Minibinder design against a nuclear transport factor 2 family protein

The target was a nuclear transport factor 2 family protein from Microbacteriaceae.

Target sequence: MVIGAPAKGGDQVEVALGFHRTLEAGDFDAFEALFTPDAVNELPFHSPVSPAEFVGAEAIAADYRKMISKRKDLQFTIHTVTTDADTNRVILEFSGRSIIGETGALYEQDYVGVFTIEGSQISRLRLYADPQRAAKALQPIR

Starting binder sequence: SEEEEEFKELVKKAFEWEYKLNGGKLDEEDAEDFANFVLFELYGEYDPDSPEAKKIRKILFKLLKEYNEAKKQ

A model of the two together, with the target as the first chain:
Amino acid sequence: MVIGAPAKGGDQVEVALGFHRTLEAGDFDAFEALFTPDAVNELPFHSPVSPAEFVGAEAIAADYRKMISKRKDLQFTIHTVTTDADTNRVILEFSGRSIIGETGALYEQDYVGVFTIEGSQISRLRLYADPQRAAKALQPIR
Amino acid sequence: SEEEEEFKELVKKAFEWEYKLNGGKLDEEDAEDFANFVLFELYGEYDPDSPEAKKIRKILFKLLKEYNEAKKQ
Repeated sequence: MVIGAPAKGGDQVEVALGFHRTLEAGDFDAFEALFTPDAVNELPFHSPVSPAEFVGAEAIAADYRKMISKRKDLQFTIHTVTTDADTNRVILEFSGRSIIGETGALYEQDYVGVFTIEGSQISRLRLYADPQRAAKALQPIR
Repeated sequence: SEEEEEFKELVKKAFEWEYKLNGGKLDEEDAEDFANFVLFELYGEYDPDSPEAKKIRKILFKLLKEYNEAKKQ
């Protein structure tokens, strides 16, 4: 009997990078499929008008569709990749830039994402970002 | 209604967060910009003429006046 090798750090990194790839493509069905059905997306720096977390792949995808679908030219840049195979985590430092469709404003954000991988899916994402940058991006260009 | 009061409390909490982080130095232009942020965070919407946008602005301008008046004391 041949037992398949467990997922390696590189394979887990590819799962986590699906997050960025599907959002850049605007493919929210593929995005939803990245998550286990009961996955949790935690947002420790959430603003008071947003939840601290979203539970379930469907809820997670709905939230990202809301936040992303009216942005243009969304691009992520990965700065560092750290893996911990013992805990099935991929830690990414990355940034994103996009144009807010309604205002034309440039939105730039820096993130740390801690992705917990279960098989070929994300079971938990703890995503750190600065909500005040979003507020400033919605100011009129003057 | 209970839903309207909950909404006002949510917007007030967001205002206090923003007011504190700006050191109590917000003006009407800042409040308008913040209303756009609140509208987007709650509804994914940018339409400044929507009923939701108007409701948010009304709440925020009232709070701004109240907090700036209290600060003068």

All structures and binding changes were computed predictions, and none was measured experimentally.

1. The first candidate, K13→V/E18→H/L21→D, was predicted to bind more weakly than the starting design, which remained the current lead. In the binder's first helix, E18 had hydrogen-bonded to target Q132, L21 had rested against the same residue, and K13 had grazed target P48. The candidate could not be placed reliably on the target, so its contacts were unknown. Disturbing both partners of Q132 may have hurt, but the swaps could not be judged separately.

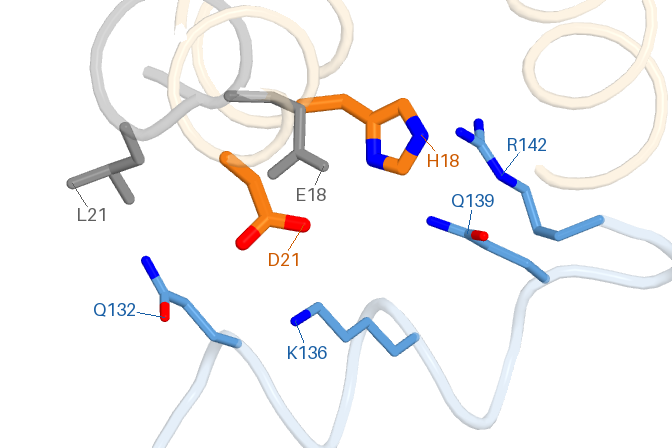
Binder swaps E18→H/L21→D with target Q132, K136, Q139 and R142, with old side chains in gray, new ones in orange and target residues in blue. Here and below, any dashes link polar atoms that lie close in one sampled model; the description keeps to bonds found in a majority of the models.

2. With E29→Q/F37→Y, both in the binder's second helix, predicted affinity increased greatly. Binder F37 had lain against target S47, A134, A135 and L138. Y37 kept A135 and L138, reached V49 and hydrogen-bonded to S47, while binder W17 gained contact with target A135. Tyrosine plausibly suited this site by offering a ring to the nonpolar residues and a hydroxyl to the serine. Binder Q29 stayed against target R142 without the salt bridge that E29 had made. Neither swap was tested alone, and both entered the current lead.

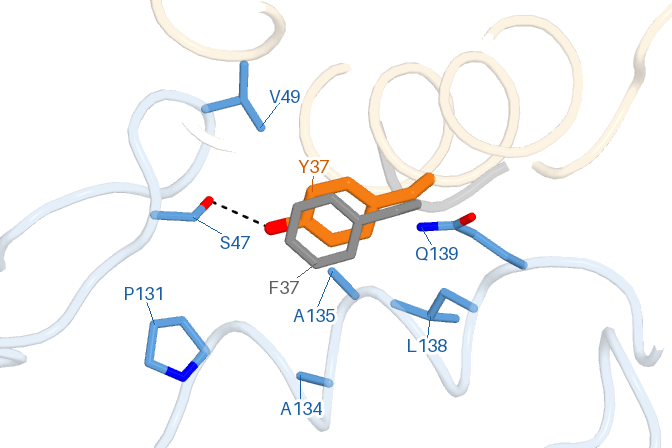
Binder swap F37→Y among target S47, V49, A134, A135 and L138.

3. K12→R/E41→M strengthened the modelled interaction and was carried forward. In the second helix, binder E41 had leaned on target V49. M41 also reached target S50 and M67 and made a backbone hydrogen bond with K66. A flexible, uncharged side chain seemed a better match for the valine and methionine there than a carboxylate. Binder position 12 had no consistent contact before or after, although an indirect contribution could not be excluded.

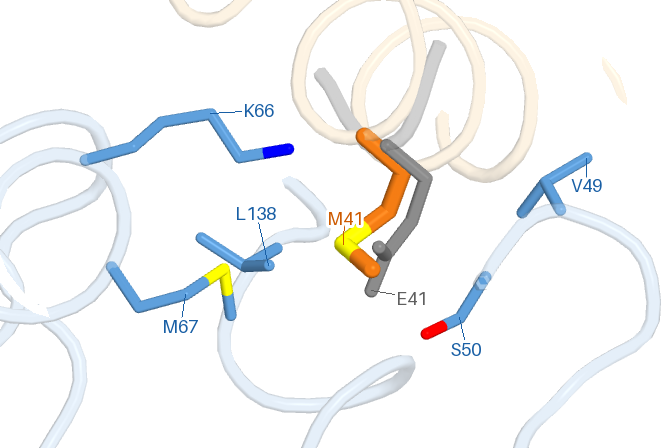
Binder swap E41→M with target V49, S50, K66 and M67.

4. The candidate carrying N22→Q/M41→E/L42→M/Y46→W was predicted to bind much more weakly than the current lead and was dropped. Returning binder position 41 to glutamate gave up target S50 and M67, and Q22 lost the hydrogen bond from N22 to target K136. Binder M42 met target V49 as leucine had. In the binder's loop, W46 exchanged a hydrogen bond to the target L138 backbone for one to E102. Elsewhere, binder E18 lost its salt bridge to target K136, and binder N36 left target P140. The result fitted a preference for methionine at 41, but too much changed to assign a single cause.

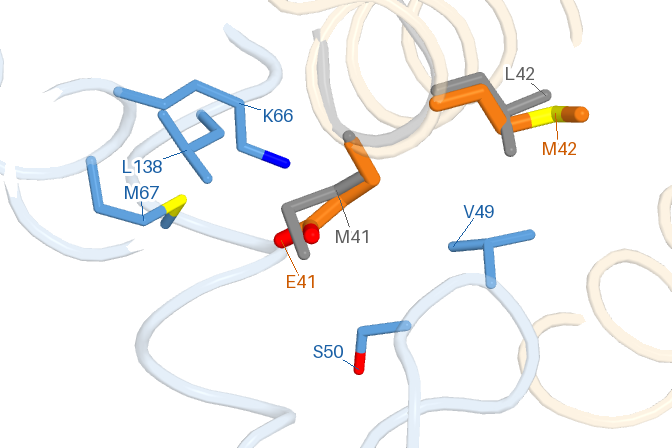
Binder swaps M41→E/L42→M with target V49, S50, K66 and M67.

5. Predicted binding was improved by V11→I/E18→Q/L21→A, and this candidate became the current lead. Binder E18 had by then been forming a salt bridge with target K136 and a hydrogen bond with Q139. Q18 instead hydrogen-bonded to target Q132, a natural partner because amides can both donate and accept. The smaller binder A21 still touched Q132, without the earlier backbone hydrogen bond, and position 11 remained off the interface. The K136 salt bridge therefore appeared dispensable in this combination.

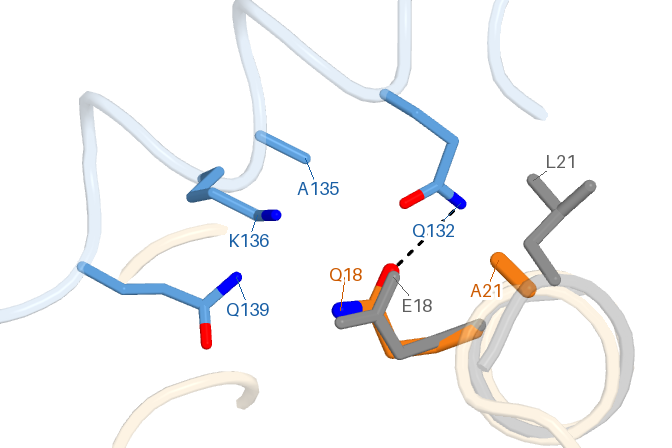
Binder swaps E18→Q/L21→A beside target Q132, A135, K136 and Q139.

6. Predicted affinity decreased sharply with A21→L/D30→S/F40→L, and the current lead was kept. Binder F40 had covered target K66, M67 and L138, whereas L40 retained only L138 and touched E102. Leucine may have been too small to span the patch that the ring covered. Binder S30 also lost the salt bridge from D30 to target R142, while L21 contacted target Q132 as alanine had. The share of each swap was unresolved.

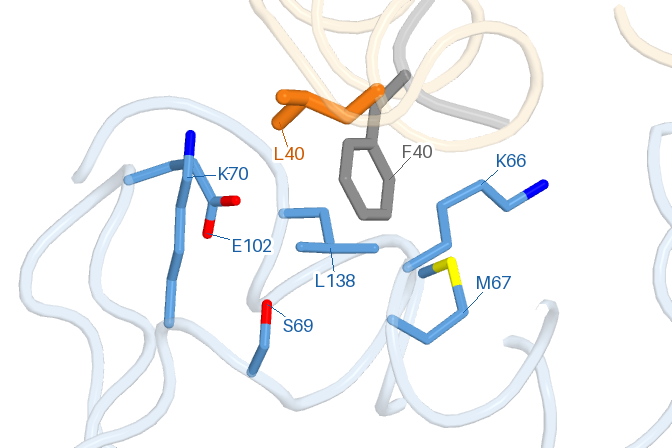
Binder swap F40→L with target K66, M67, E102 and L138.

7. L10→Y/D30→G/F34→L/L42→A was predicted to be strongly deleterious and was set aside. Binder Y10 stayed on target V49 and added a hydrogen bond to its backbone. However, binder A42 no longer reached V49, G30 lost the salt bridge to target R142, and L34 lost a faint contact with target Q139. New packing of binder Y37 and M41 against target S47 and S50, respectively, did not compensate. Trimming nonpolar side chains and placing a flexible glycine in a helix were both possible costs.

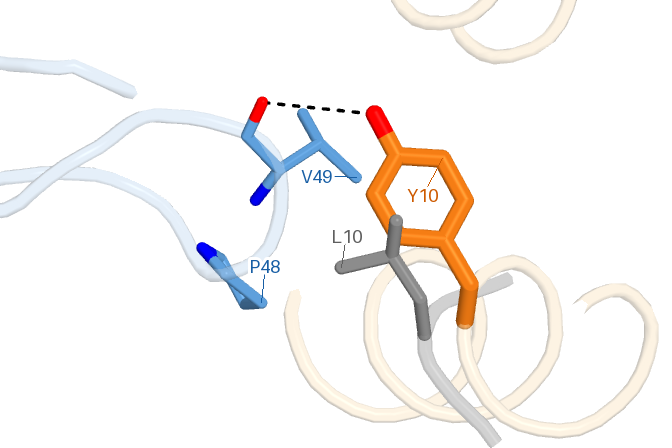
Binder swap L10→Y next to target P48 and V49.

8. K20→A/Y46→F left predicted binding essentially unchanged and was not adopted. Binder position 20 had no lasting target contact with either side chain. In the current lead, loop residue Y46 had none either, and F46 only brushed target I141. A neutral result was consistent with swaps at or beyond the edge of the interface.

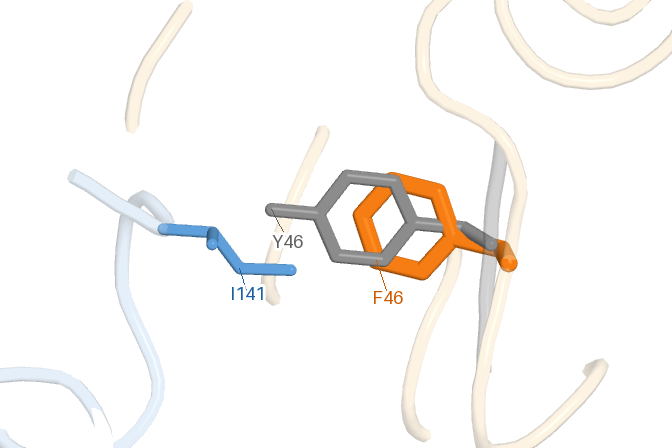
Binder swap Y46→F with target I141.

9. The modelled interaction got much weaker with Q29→L/Y37→W, so neither swap was kept. Binder W37 sat against target S47, V49, A135 and L138 but lacked tyrosine's hydrogen bond to S47. Binder L29 made only glancing contact with target R142, and a new backbone hydrogen bond between binder W17 and target Q132 did not rescue the candidate. Together with candidate 2, this suggested that the hydroxyl at 37 mattered more than ring size, although position 29 had changed both times.

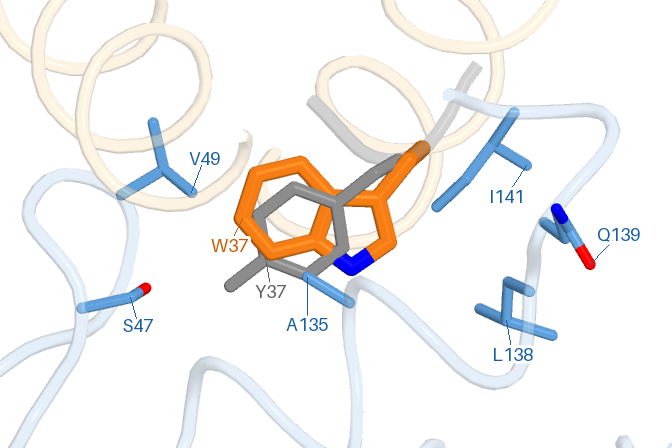
Binder swap Y37→W among target S47, V49, A135 and L138.

10. F34→Y/M41→R/G44→D greatly reduced predicted binding, and the current lead stood. Binder R41 contacted target V49 and M67, hydrogen-bonded to S50 and formed a salt bridge with D63, but it also brought a positive charge close to target K66. Repulsion, or the cost of holding a charge against a nonpolar patch, may have outweighed the new bonds. Binder Y34 and D44 touched the target only lightly, while F40 and Y43 gained backbone hydrogen bonds with target K66. Extra polar contacts were thus no guarantee of higher predicted affinity.

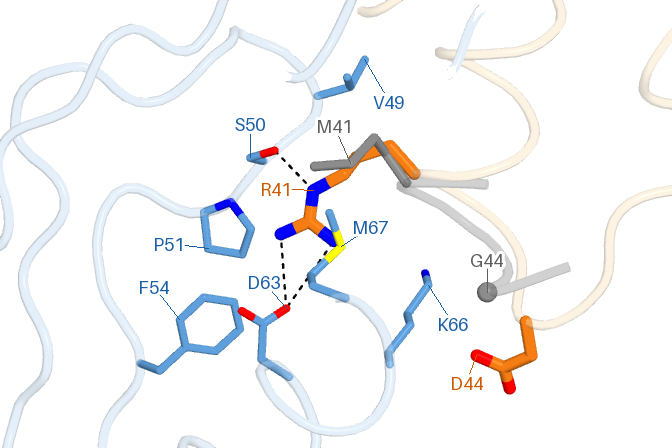
Binder swaps M41→R/G44→D with target V49, S50, D63, K66 and M67.

11. With A14→V/Q18→N/D30→E/Y37→W, the binder was predicted to bind far more weakly, and the candidate was discarded. No dependable bound arrangement emerged, leaving only the old contacts as a guide. The swaps altered the binder's hydrogen-bond partners for target Q132 and S47 and its D30 salt bridge to R142. They also enlarged binder A14, which had lain just within reach of target P48 and V49. Tryptophan at 37 had now appeared in two large predicted losses, never alone.

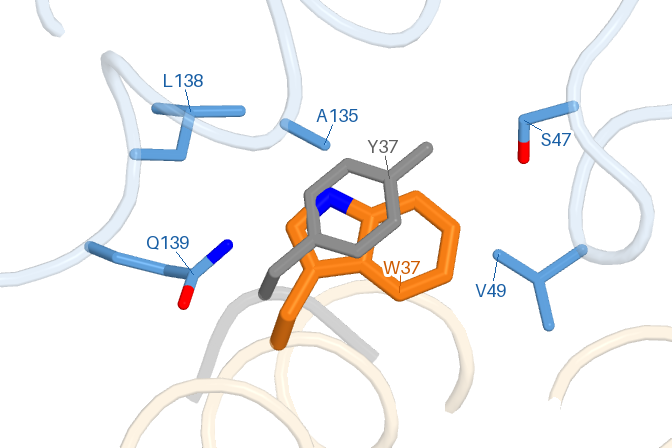
Binder swap Y37→W, overlaid on the earlier design's pose, with target S47, V49, A135 and L138.

12. L10→M/Y37→G caused a large decrease in predicted affinity and was not retained. The candidate's position on the target was uncertain. Glycine removed the ring that had met target V49, A135 and L138, along with the hydroxyl for S47, and it may also have loosened the binder's second helix. This was a plausible explanation, but binder L10, another partner of target V49, had changed too.

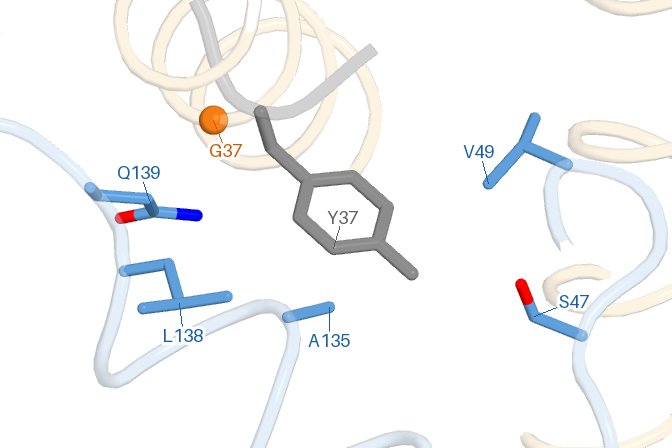
Binder swap Y37→G with target S47, V49, A135 and L138.

13. The candidate with K25→R/D30→Q/N36→V/Y46→F was predicted to bind more tightly and became the current lead. Binder N36 had only skimmed target L138 and P140, whereas V36 settled against P140, a reasonable nonpolar match for the proline ring. Binder F46 gained contact with target E102, though the same swap had been part of a neutral pair in candidate 8. Position 25 stayed clear of the target. Binder Q30 gave up the salt bridge to target R142 and merely grazed Q139, which argued against blaming that bridge alone for candidates 6 and 7. No single swap could be credited.

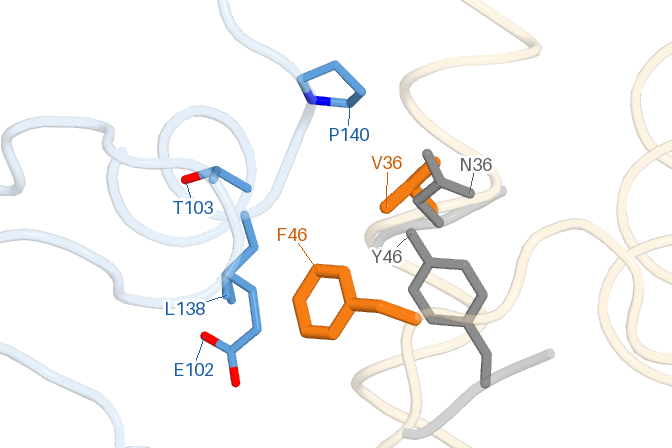
Binder swaps N36→V/Y46→F with target E102, T103, L138 and P140.

14. L10→F/Q18→V/Q29→F/D33→P made the modelled interaction far weaker and was dropped. No trustworthy complex was obtained. In the current lead, binder D33 had lain against target Q139 and P140 and formed a salt bridge with R142, which binder Q29 also touched. Proline removed that charge and probably distorted the helix, while valine at 18 had no side-chain group to hydrogen-bond with target Q132. Either change, or the two new rings, could have contributed.

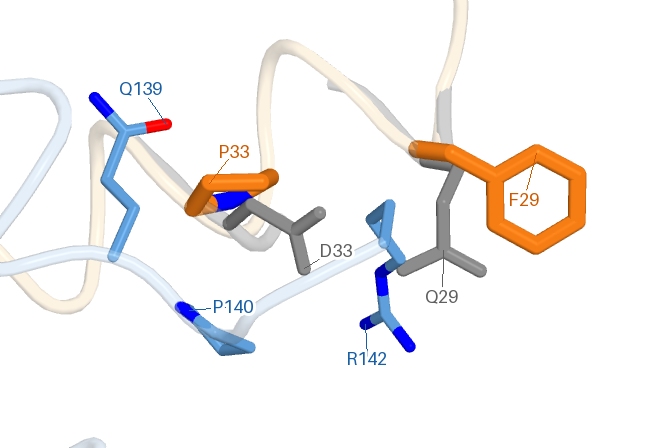
Binder swaps D33→P/Q29→F, overlaid on the earlier design's pose, with target Q139, P140 and R142.

15. Predicted binding was severely reduced by L10→F/A14→L/V36→W, leaving the current lead in place. Each swap enlarged a binder residue close to the target: L10 at V49, A14 near P48 and V49, and V36 at P140. Crowding was a reasonable inference, but the candidate could not be positioned with enough certainty to show it.

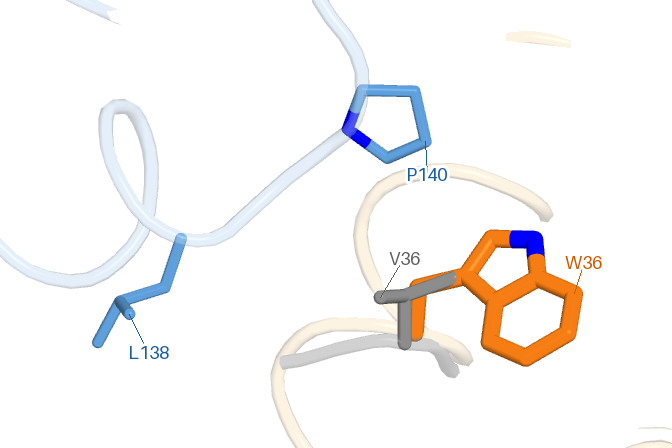
Binder swap V36→W, overlaid on the earlier design's pose, with target L138 and P140.

16. K20→A/Q30→E was predicted to be neutral and was not carried forward. Binder position 20 again made no consistent contact. E30 brushed target Q139 as Q30 had, so restoring a negative charge did not restore the salt bridge to target R142. Binder Q29 lost its contact with R142 at no evident net cost.

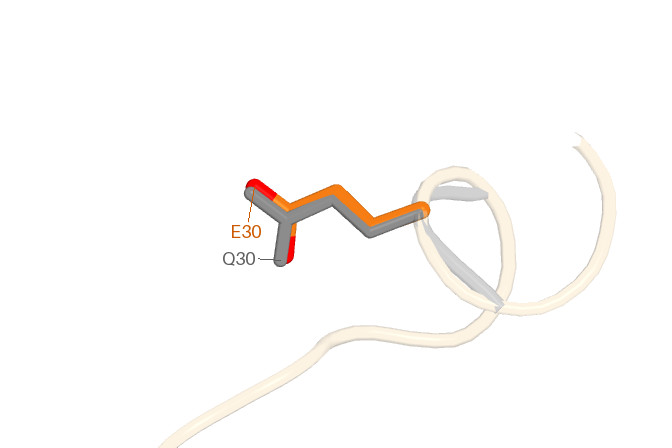
Binder swap Q30→E, with no target residue near enough to be drawn.

Candidate 13 was the best design overall and was predicted to bind much more tightly than the start, with a confidently modelled interface. It carried V11→I/K12→R/E18→Q/L21→A/K25→R/E29→Q/D30→Q/N36→V/F37→Y/E41→M/Y46→F, accumulated from candidates 2, 3, 5 and 13.

Final binder sequence: SEEEEEFKELIRKAFEWQYKANGGRLDEQQAEDFAVYVLFMLYGEFDPDSPEAKKIRKILFKLLKEYNEAKKQ

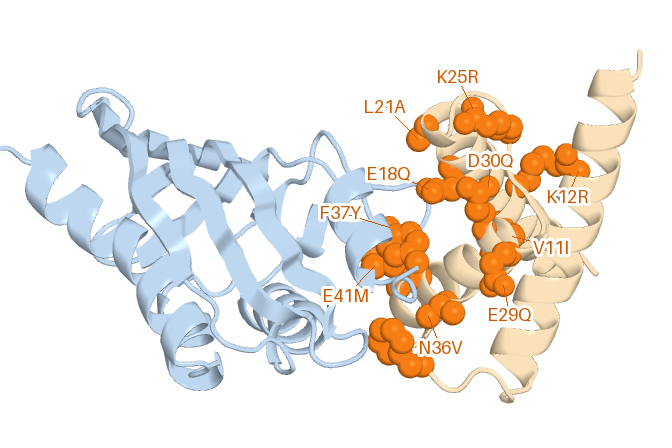
The whole final complex, with the target in pale blue, the binder in pale orange and side chains that differ from the start as orange spheres.

Because swaps always came in groups, preferences at single positions remained inferences. The predictions favored a largely nonpolar center on the binder's second helix. Tyrosine at 37 covered target V49, A135 and L138 while hydrogen-bonding to S47, phenylalanine at 40 spanned target K66, M67 and L138, and methionine at 41 lay across target V49 and M67. Leucines at binder positions 10 and 42 flanked target V49, and a compact valine at 36 met target P140. Binder W17, never varied, bridged target S47 and P48 and the helix bearing P131, Q132 and A135.

Around that center, the predictions favored glutamine at binder position 18 and alanine at 21 facing target Q132, with glutamine at 29 and aspartate at 33 facing target R142. Binder position 20 tolerated alanine, 46 accepted tyrosine or phenylalanine, and salt bridges from 18, 29 and 30 were dispensable. The predictions disfavored combinations that put a charge at 41, replaced Y37 with tryptophan or glycine, shrank 40 or 42, added bulk at 10 or 14, placed tryptophan at 36, or introduced glycine or proline into the second helix.